An arginine on a β-strand of adenosylmethionine decarboxylase marked the site studied here, offering a binder backbone hydrogen bonds, a positive charge and a long side chain to lie against. That strand and an adjacent helix formed most of the surface facing an 86-residue minibinder. Structures and binding changes were computed, the latter as a predicted score, and neither was measured in the laboratory.

Target sequence: MFGPHLILDLYGCRKDKLRDKSYIKEFLEYLPNELGLTKISEAVVNYYKTPTPGISGFILISESHITVHTFIEEGYAAIDIFSCKEFDADLATKIISETFEPKKLERKLLNRGVHYPMSLRKAIQRNLRERVTYVVK

Starting binder sequence: GKLVVFVIYNDDDDDDDDEFVTIFKGKDPDEIAKDVEAFIKRAKRRAKKSKKGRRRYRSMRFVIFAPGSRKPVERLPDEALAFVKQ

Predicted structure:
Amino acid sequence: MFGPHLILDLYGCRKDKLRDKSYIKEFLEYLPNELGLTKISEAVVNYYKTPTPGISGFILISESHITVHTFIEEGYAAIDIFSCKEFDADLATKIISETFEPKKLERKLLNRGVHYPMSLRKAIQRNLRERVTYVVK
Amino acid sequence: GKLVVFVIYNDDDDDDDDEFVTIFKGKDPDEIAKDVEAFIKRAKRRAKKSKKGRRRYRSMRFVIFAPGSRKPVERLPDEALAFVKQ
């Protein structure tokens, strides 16, 4: 397996947090350290107005990324953490909820690159099993 | 610091692996306990009324961060209320 991908949808966030560019940049800069992930870029954060006002930002970490997209008037934020290293998803959820203060959130944790790196023989065997039993919960 | 409680459950109407998270947080554990208790009672009531409610309740777990803690504890609904009051 290559690594985990945590996907978060935040509802009912504090709008003052969702519109604060510097706050979101700081969040992207510090979250990797809190999760034991290695930054390889500065955070990039931009306002957008169309189709609805928001902020989009990301930071690169070793072999992956963290992204944030806010929809200020809707009180909604979409956040991704994709990493080749394991990280504590519950801790990530806590930090993110403290940052944006959603009333409710949804999350999904995916295992990306299930066959990477894998020998040809093992990849063939896994593909046969996954055709019959593929369900991620 | 604040007490933070995640209530995590699945909506399994459609093979979707999405987890729903309801958040209770605050400095007063008695207020958090009231909110948690009300949530559990509602969930138990829905579980008695439908297969959807029963599946949701079976998936339900509580992830609890004590004030200032980075290490959560996980509890099932019946145990979570007692833990929150500590």

In the starting model, the binder's second strand paired with the target strand, through backbone hydrogen bonds from E19 to that arginine, R107, and from V21 to L105. Binder F6, V63 and F65 covered the target helix at D90, T93 and K94, while binder R70 reached target E34. Each variant was made from the baseline, meaning the best design up to that point, and compared with it.

Variant 1 combined D17L and F65M and was inferior by the score. Binder D17, in a loop, had only grazed target R107 and K108, whereas F65, on the third strand, had rested against target D90 and K94. The variant could not be placed reliably on the target, so its contacts were unknown, and neither mutation could be blamed alone.

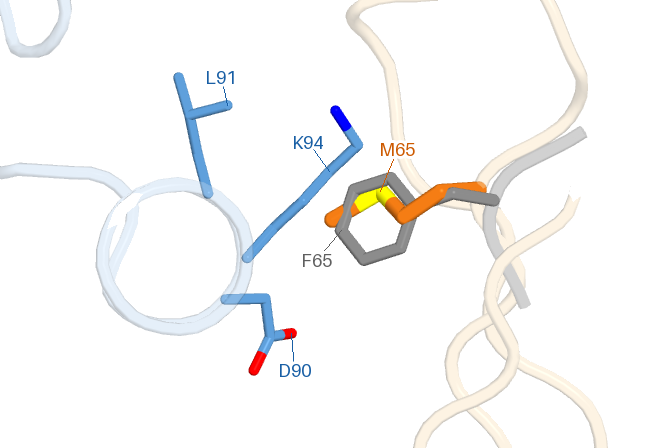
F65M beside target D90, L91 and K94, with the old side chain in gray, the new one in orange and target residues in blue. Only one of the repeated predictions is pictured each time, with dashes for its possible hydrogen bonds; some don't hold up in repeat predictions, and the text doesn't count them.

Variant 2, F65M with R70E, also scored as inferior. Binder loop residue R70 had formed a salt bridge with target E34, hydrogen-bonded to its backbone and leaned on L91. A glutamate there would be expected to repel E34, but the predicted placement was uncertain, and the F65 ring had been removed at the same time.

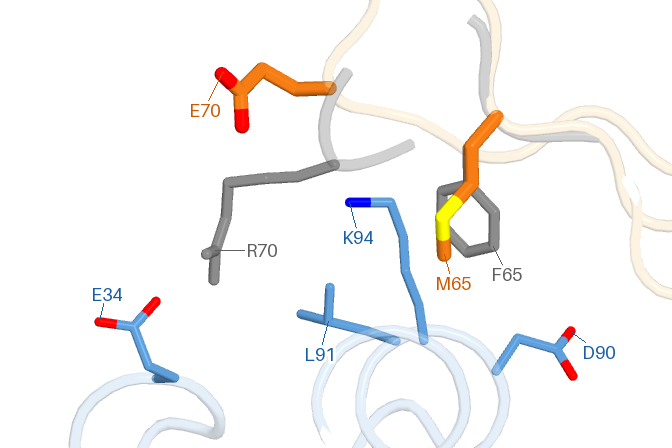
F65M and R70E, overlaid on the baseline's pose, with target E34, D90, L91 and K94.

I8F and R70K made variant 3 inferior to the baseline. Binder I8, on the first strand, had made marginal contact with target D90 and R107. Lysine kept the charge at position 70 but lacked arginine's branched array of hydrogen-bond donors. That difference or the added bulk at position 8 may have mattered; no dependable pose emerged to distinguish them.

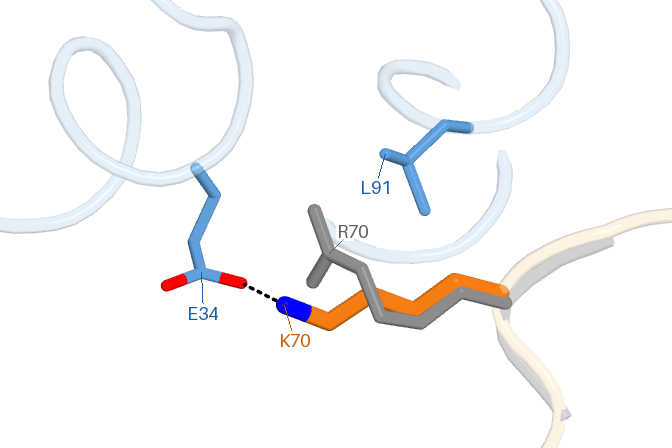
R70K with target E34 and L91.

Variant 4 carried Y9F and F65V and was inferior by the score. Binder Y9, on the first strand, had no consistent target contact. Valine at position 65 offered less surface than phenylalanine for covering target D90 and K94, a plausible cause, although the complex was too uncertain to confirm it or to exclude an effect of Y9F.

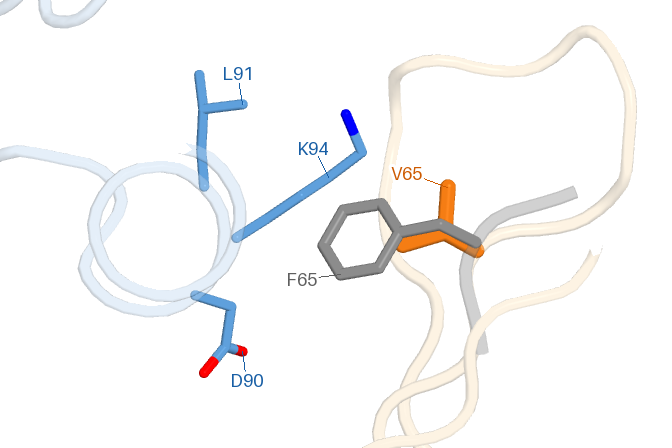
F65V with target D90, L91 and K94.

The single mutation V21T, in variant 5, proved inferior. Besides pairing through its backbone, binder V21 had nestled against target L105 and R107. Threonine had a similar shape but put a hydroxyl in place of a methyl group, probably a poor match for the leucine. No trustworthy placement was obtained, and the starting design remained the baseline.

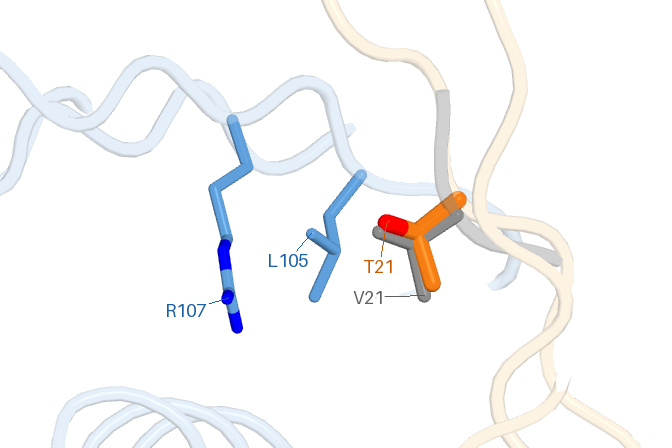
V21T with target L105 and R107.

Variant 6 introduced D18L and was far superior by the score. Binder loop residue D18 had formed a salt bridge with target K108 but also sat near the negative charge of E106. Leucine lay against K108 instead, and binder D15 took up the salt bridge. Binder V4 and D17 gained contacts with target K94 and L110, respectively. The likely benefit was the removal of a repulsion while K108 kept a charged partner. D18L was carried forward.

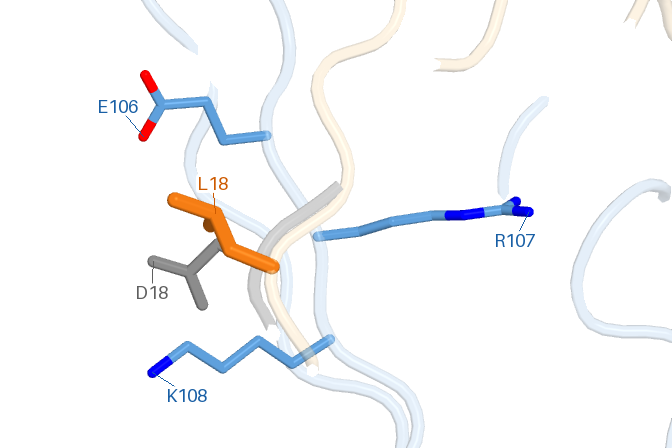
D18L with target E106, R107 and K108.

With I8V and R70M, variant 7 was far inferior to this new baseline. Binder I8 had scarcely reached the target, whereas methionine at position 70 could reproduce neither the salt bridge nor the hydrogen bond to target E34. That made R70M the likelier cause, but it was not tested alone, and the variant's position was unresolved.

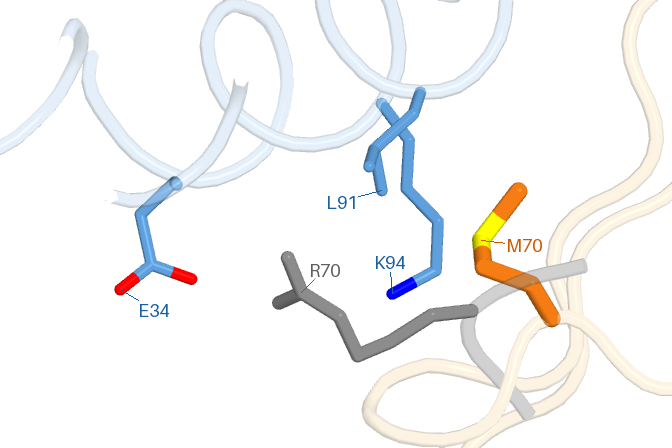
R70M, overlaid on the baseline's pose, with target E34, L91 and K94.

Variant 8, D15S, scored as inferior. The salt bridge from binder D15 to target K108 gave way to a glancing contact from the neutral serine. This supported the inference that K108 was best served by an acidic partner in this loop.

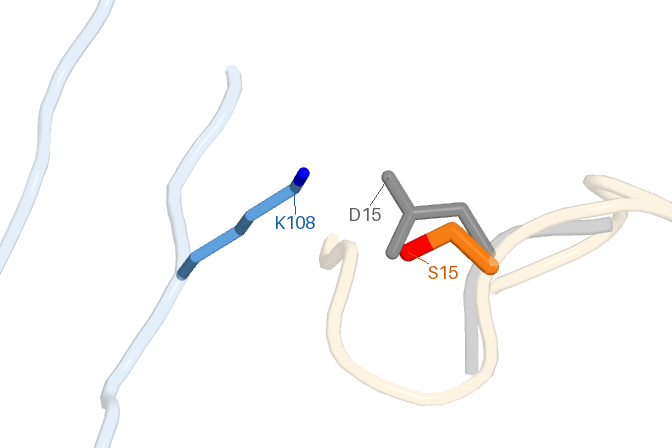
D15S with target K108.

V21I and K25L together made variant 9 superior by the score. Binder I21 preserved the backbone bond to target L105 and presented a larger hydrophobic side chain to L105 and R107. In the following loop, K25 had lacked a stable contact, while L25 settled against target S97. Binder F6, E19 and I23 gained packing with target S97, R107 and P102, respectively, although D17 left target L110 and V63 left D90. Better nonpolar coverage may have explained the gain, which could not be divided between the mutations. Both were retained.

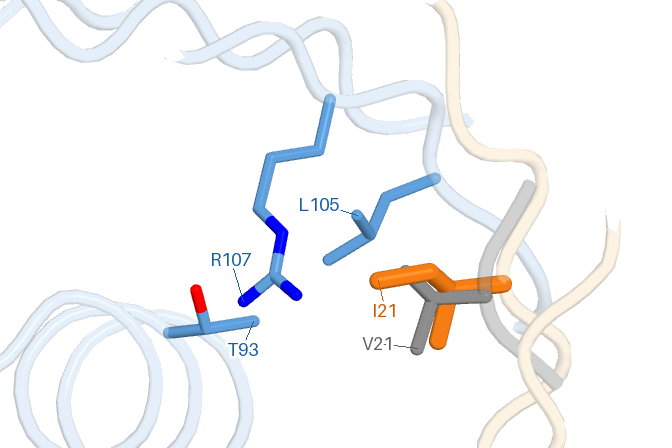
V21I with target T93, L105 and R107.

Variant 10 contained only E19I and was far inferior. The backbone hydrogen bond to target R107 survived, but the salt bridge and side-chain packing disappeared. Neither renewed contact between binder D17 and target L110 nor the separation of binder R61 from the like-charged R107 compensated. Strand pairing alone therefore appeared insufficient here, with the arginine favoring an acidic neighbor.

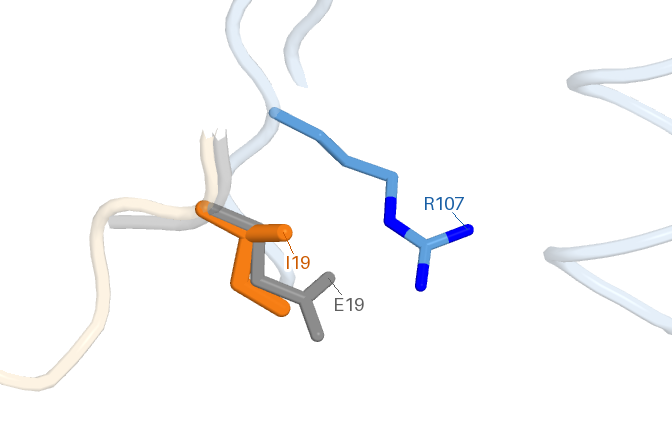
E19I with target R107.

In variant 11, I23V and K71T gave a superior score. On the binder's second strand, I23 had touched target P102, K104 and L105; the smaller valine touched P102, K103 and L105 and kept the backbone bond to K103. Binder loop position 71 made no sustained contact before or after. Valine may have fitted the paired strands better, but the contacts did not settle which mutation helped. Both entered the baseline.

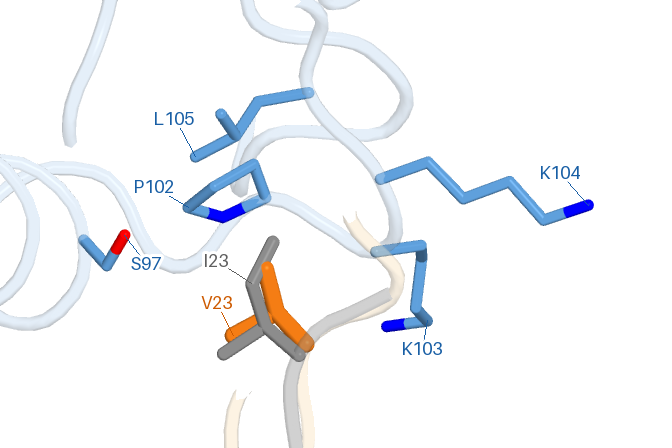
I23V with target S97, P102, K103, K104 and L105.

Variant 12, F6L, was about equivalent to the baseline. On the binder's first strand, phenylalanine had spanned target T93, K94 and S97, while leucine reached only T93. Binder V23 exchanged packing with target K103 and L105 for S97. New salt bridges, from binder K2 to target E101 and from binder R61 to target D90, may have offset the lost coverage. The mutation was not retained.

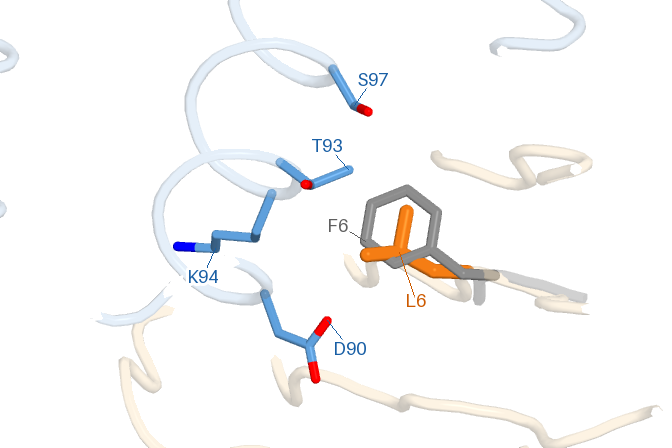
F6L with target D90, T93, K94 and S97.

R58E left variant 13 inferior by the score. This position, on the binder's second helix, had no persistent target contact with either charge. Elsewhere, binder V23 lost packing with target P102 and K103, while L18, V63 and F65 gained it with target K108, D90 and L91, respectively. These mixed shifts did not explain the result.

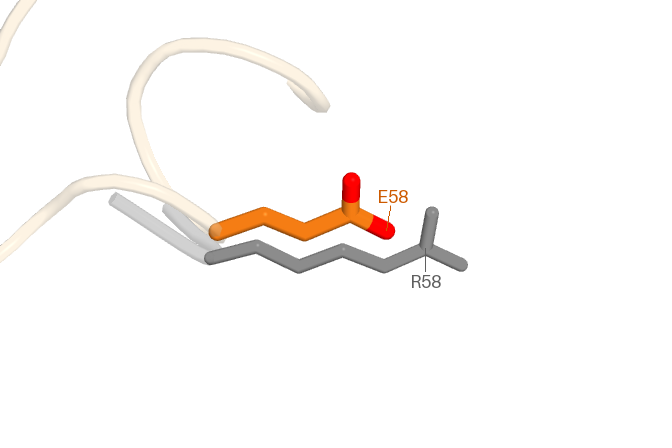
R58E, with no target residue near enough to be drawn.

Variant 14 paired F6L with S69A and scored roughly level with the baseline. Binder loop residue S69 had only brushed target K94, whereas A69 formed a hydrogen bond to it through the backbone. Leucine again reached only target T93, the binder's K2 and R61 salt bridges reappeared, and V23 lost some packing. The added hydrogen bond brought no evident net benefit.

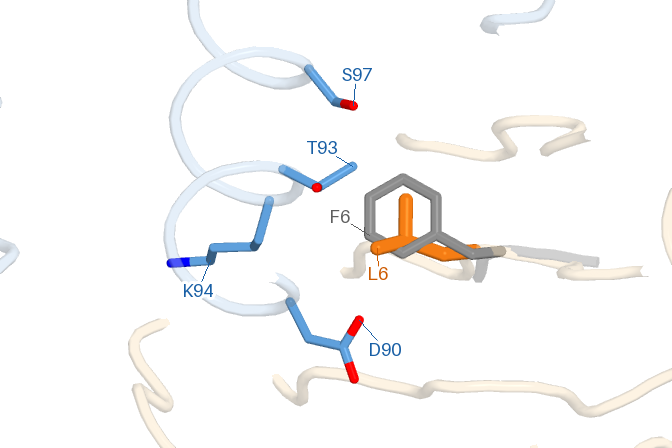
F6L in variant 14, with target D90, T93, K94 and S97.

F6L and F20K, in variant 15, likewise left the score essentially unchanged. Binder F20, on the second strand, had lain against target E106, while lysine hardly reached L105 or E106 despite being opposite in charge to the latter. The same salt bridges accompanied the smaller L6, and binder V23 lost packing with target P102, K103 and L105. Both rings seemed replaceable in this setting, although the baseline kept them.

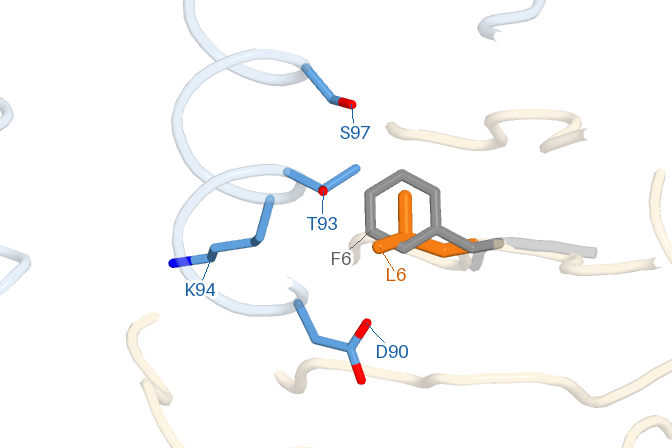
F6L in variant 15, with target D90, T93, K94 and S97.

Variant 16, F65M with S69D, was far inferior. Methionine still contacted target D90 and K94 and added L91, while D69 lost the serine's faint contact with K94. Binder L25 shifted from target S97 to E98, V4 left E98, and V23 left P102. A flexible chain may have supported the interface less well than a ring, or the added charge may have been unfavorable; the two effects were not separated.

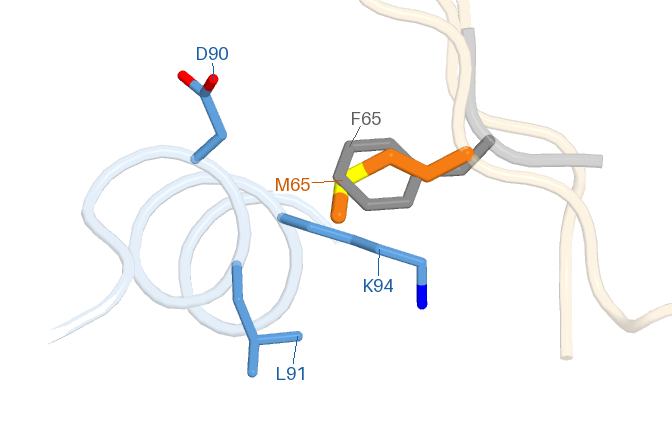
F65M in variant 16, with target D90, L91 and K94.

The combination of T22D and L25H in variant 17 was far inferior by the score. On the binder's second strand, T22 had skimmed target K103 and K104, and aspartate made firmer contact with K104. Histidine, however, kept only a slight touch on target E101, where leucine had covered S97 and E101. Binder V4 and V23 also lost packing. Reduced hydrophobic coverage was a plausible cause, as was aspartate's low preference for strands.

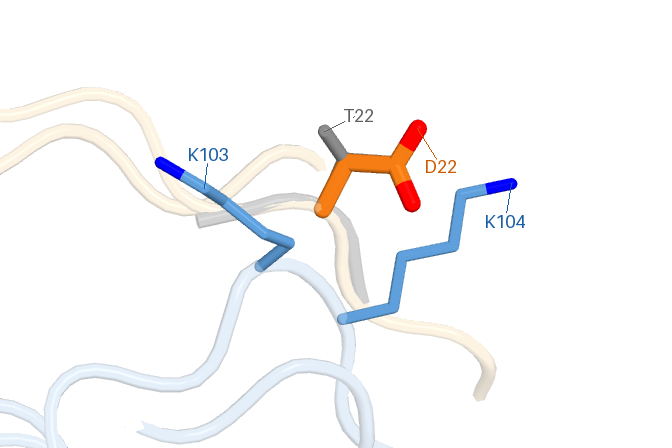
T22D with target K103 and K104.

Variant 18 combined I8V and D17S and was comparable to the baseline. Shortening binder I8 removed a marginal contact with target R107. Binder D17 had rested on target K108, which serine only grazed, but L18 came into contact with that lysine and may have compensated. Neither mutation was carried forward.

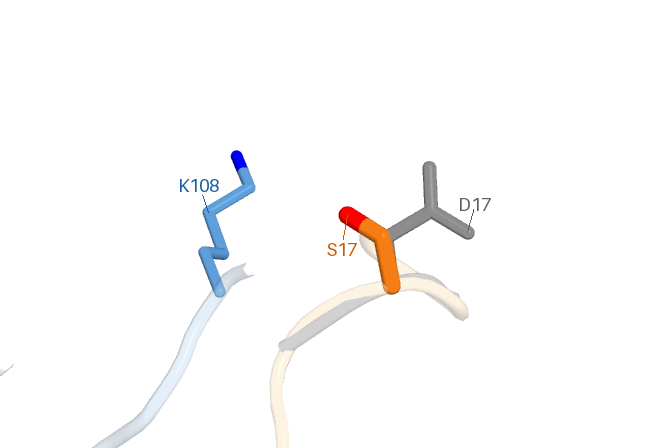
D17S with target K108.

The best design overall was variant 11, which carried D18L, V21I, I23V, K25L and K71T. It was far superior to the starting design by the score, and its interface was predicted with confidence.

Final binder sequence: GKLVVFVIYNDDDDDDDLEFITVFLGKDPDEIAKDVEAFIKRAKRRAKKSKKGRRRYRSMRFVIFAPGSRTPVERLPDEALAFVKQ

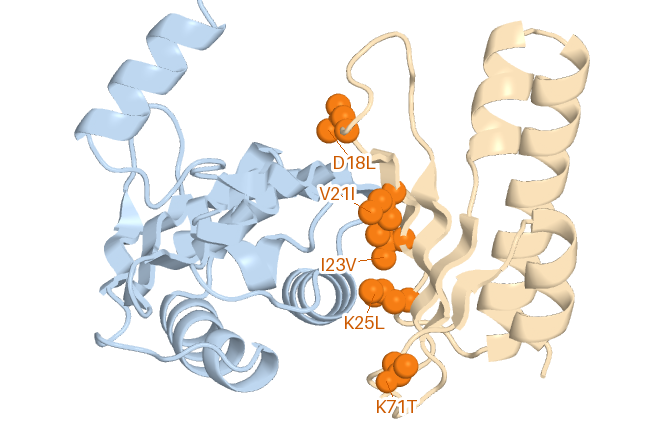
The final complex, with the target in pale blue, the binder in pale orange and side chains that differ from the start as orange spheres.

Overall, the predictions favored a binder strand paired with target R107, L105 and K103 through positions 19, 21 and 23. The preferred side chains were glutamate at 19, to meet R107, and branched hydrophobic residues at 21 and 23. In the preceding loop, they favored an acid at 15 for target K108 and leucine in place of an acid at 18, near E106. Binder L25 and F65 against the target helix, and R70 against E34, were also favored, although that evidence came only from paired mutations. Binder positions 6, 8, 17 and 20 each tolerated a substitution. The changes to avoid, by these predictions, were a polar residue at 21, loss of the acids at 15 and 19, charge reversal at 58 and, less certainly, replacement of L25, F65 or R70.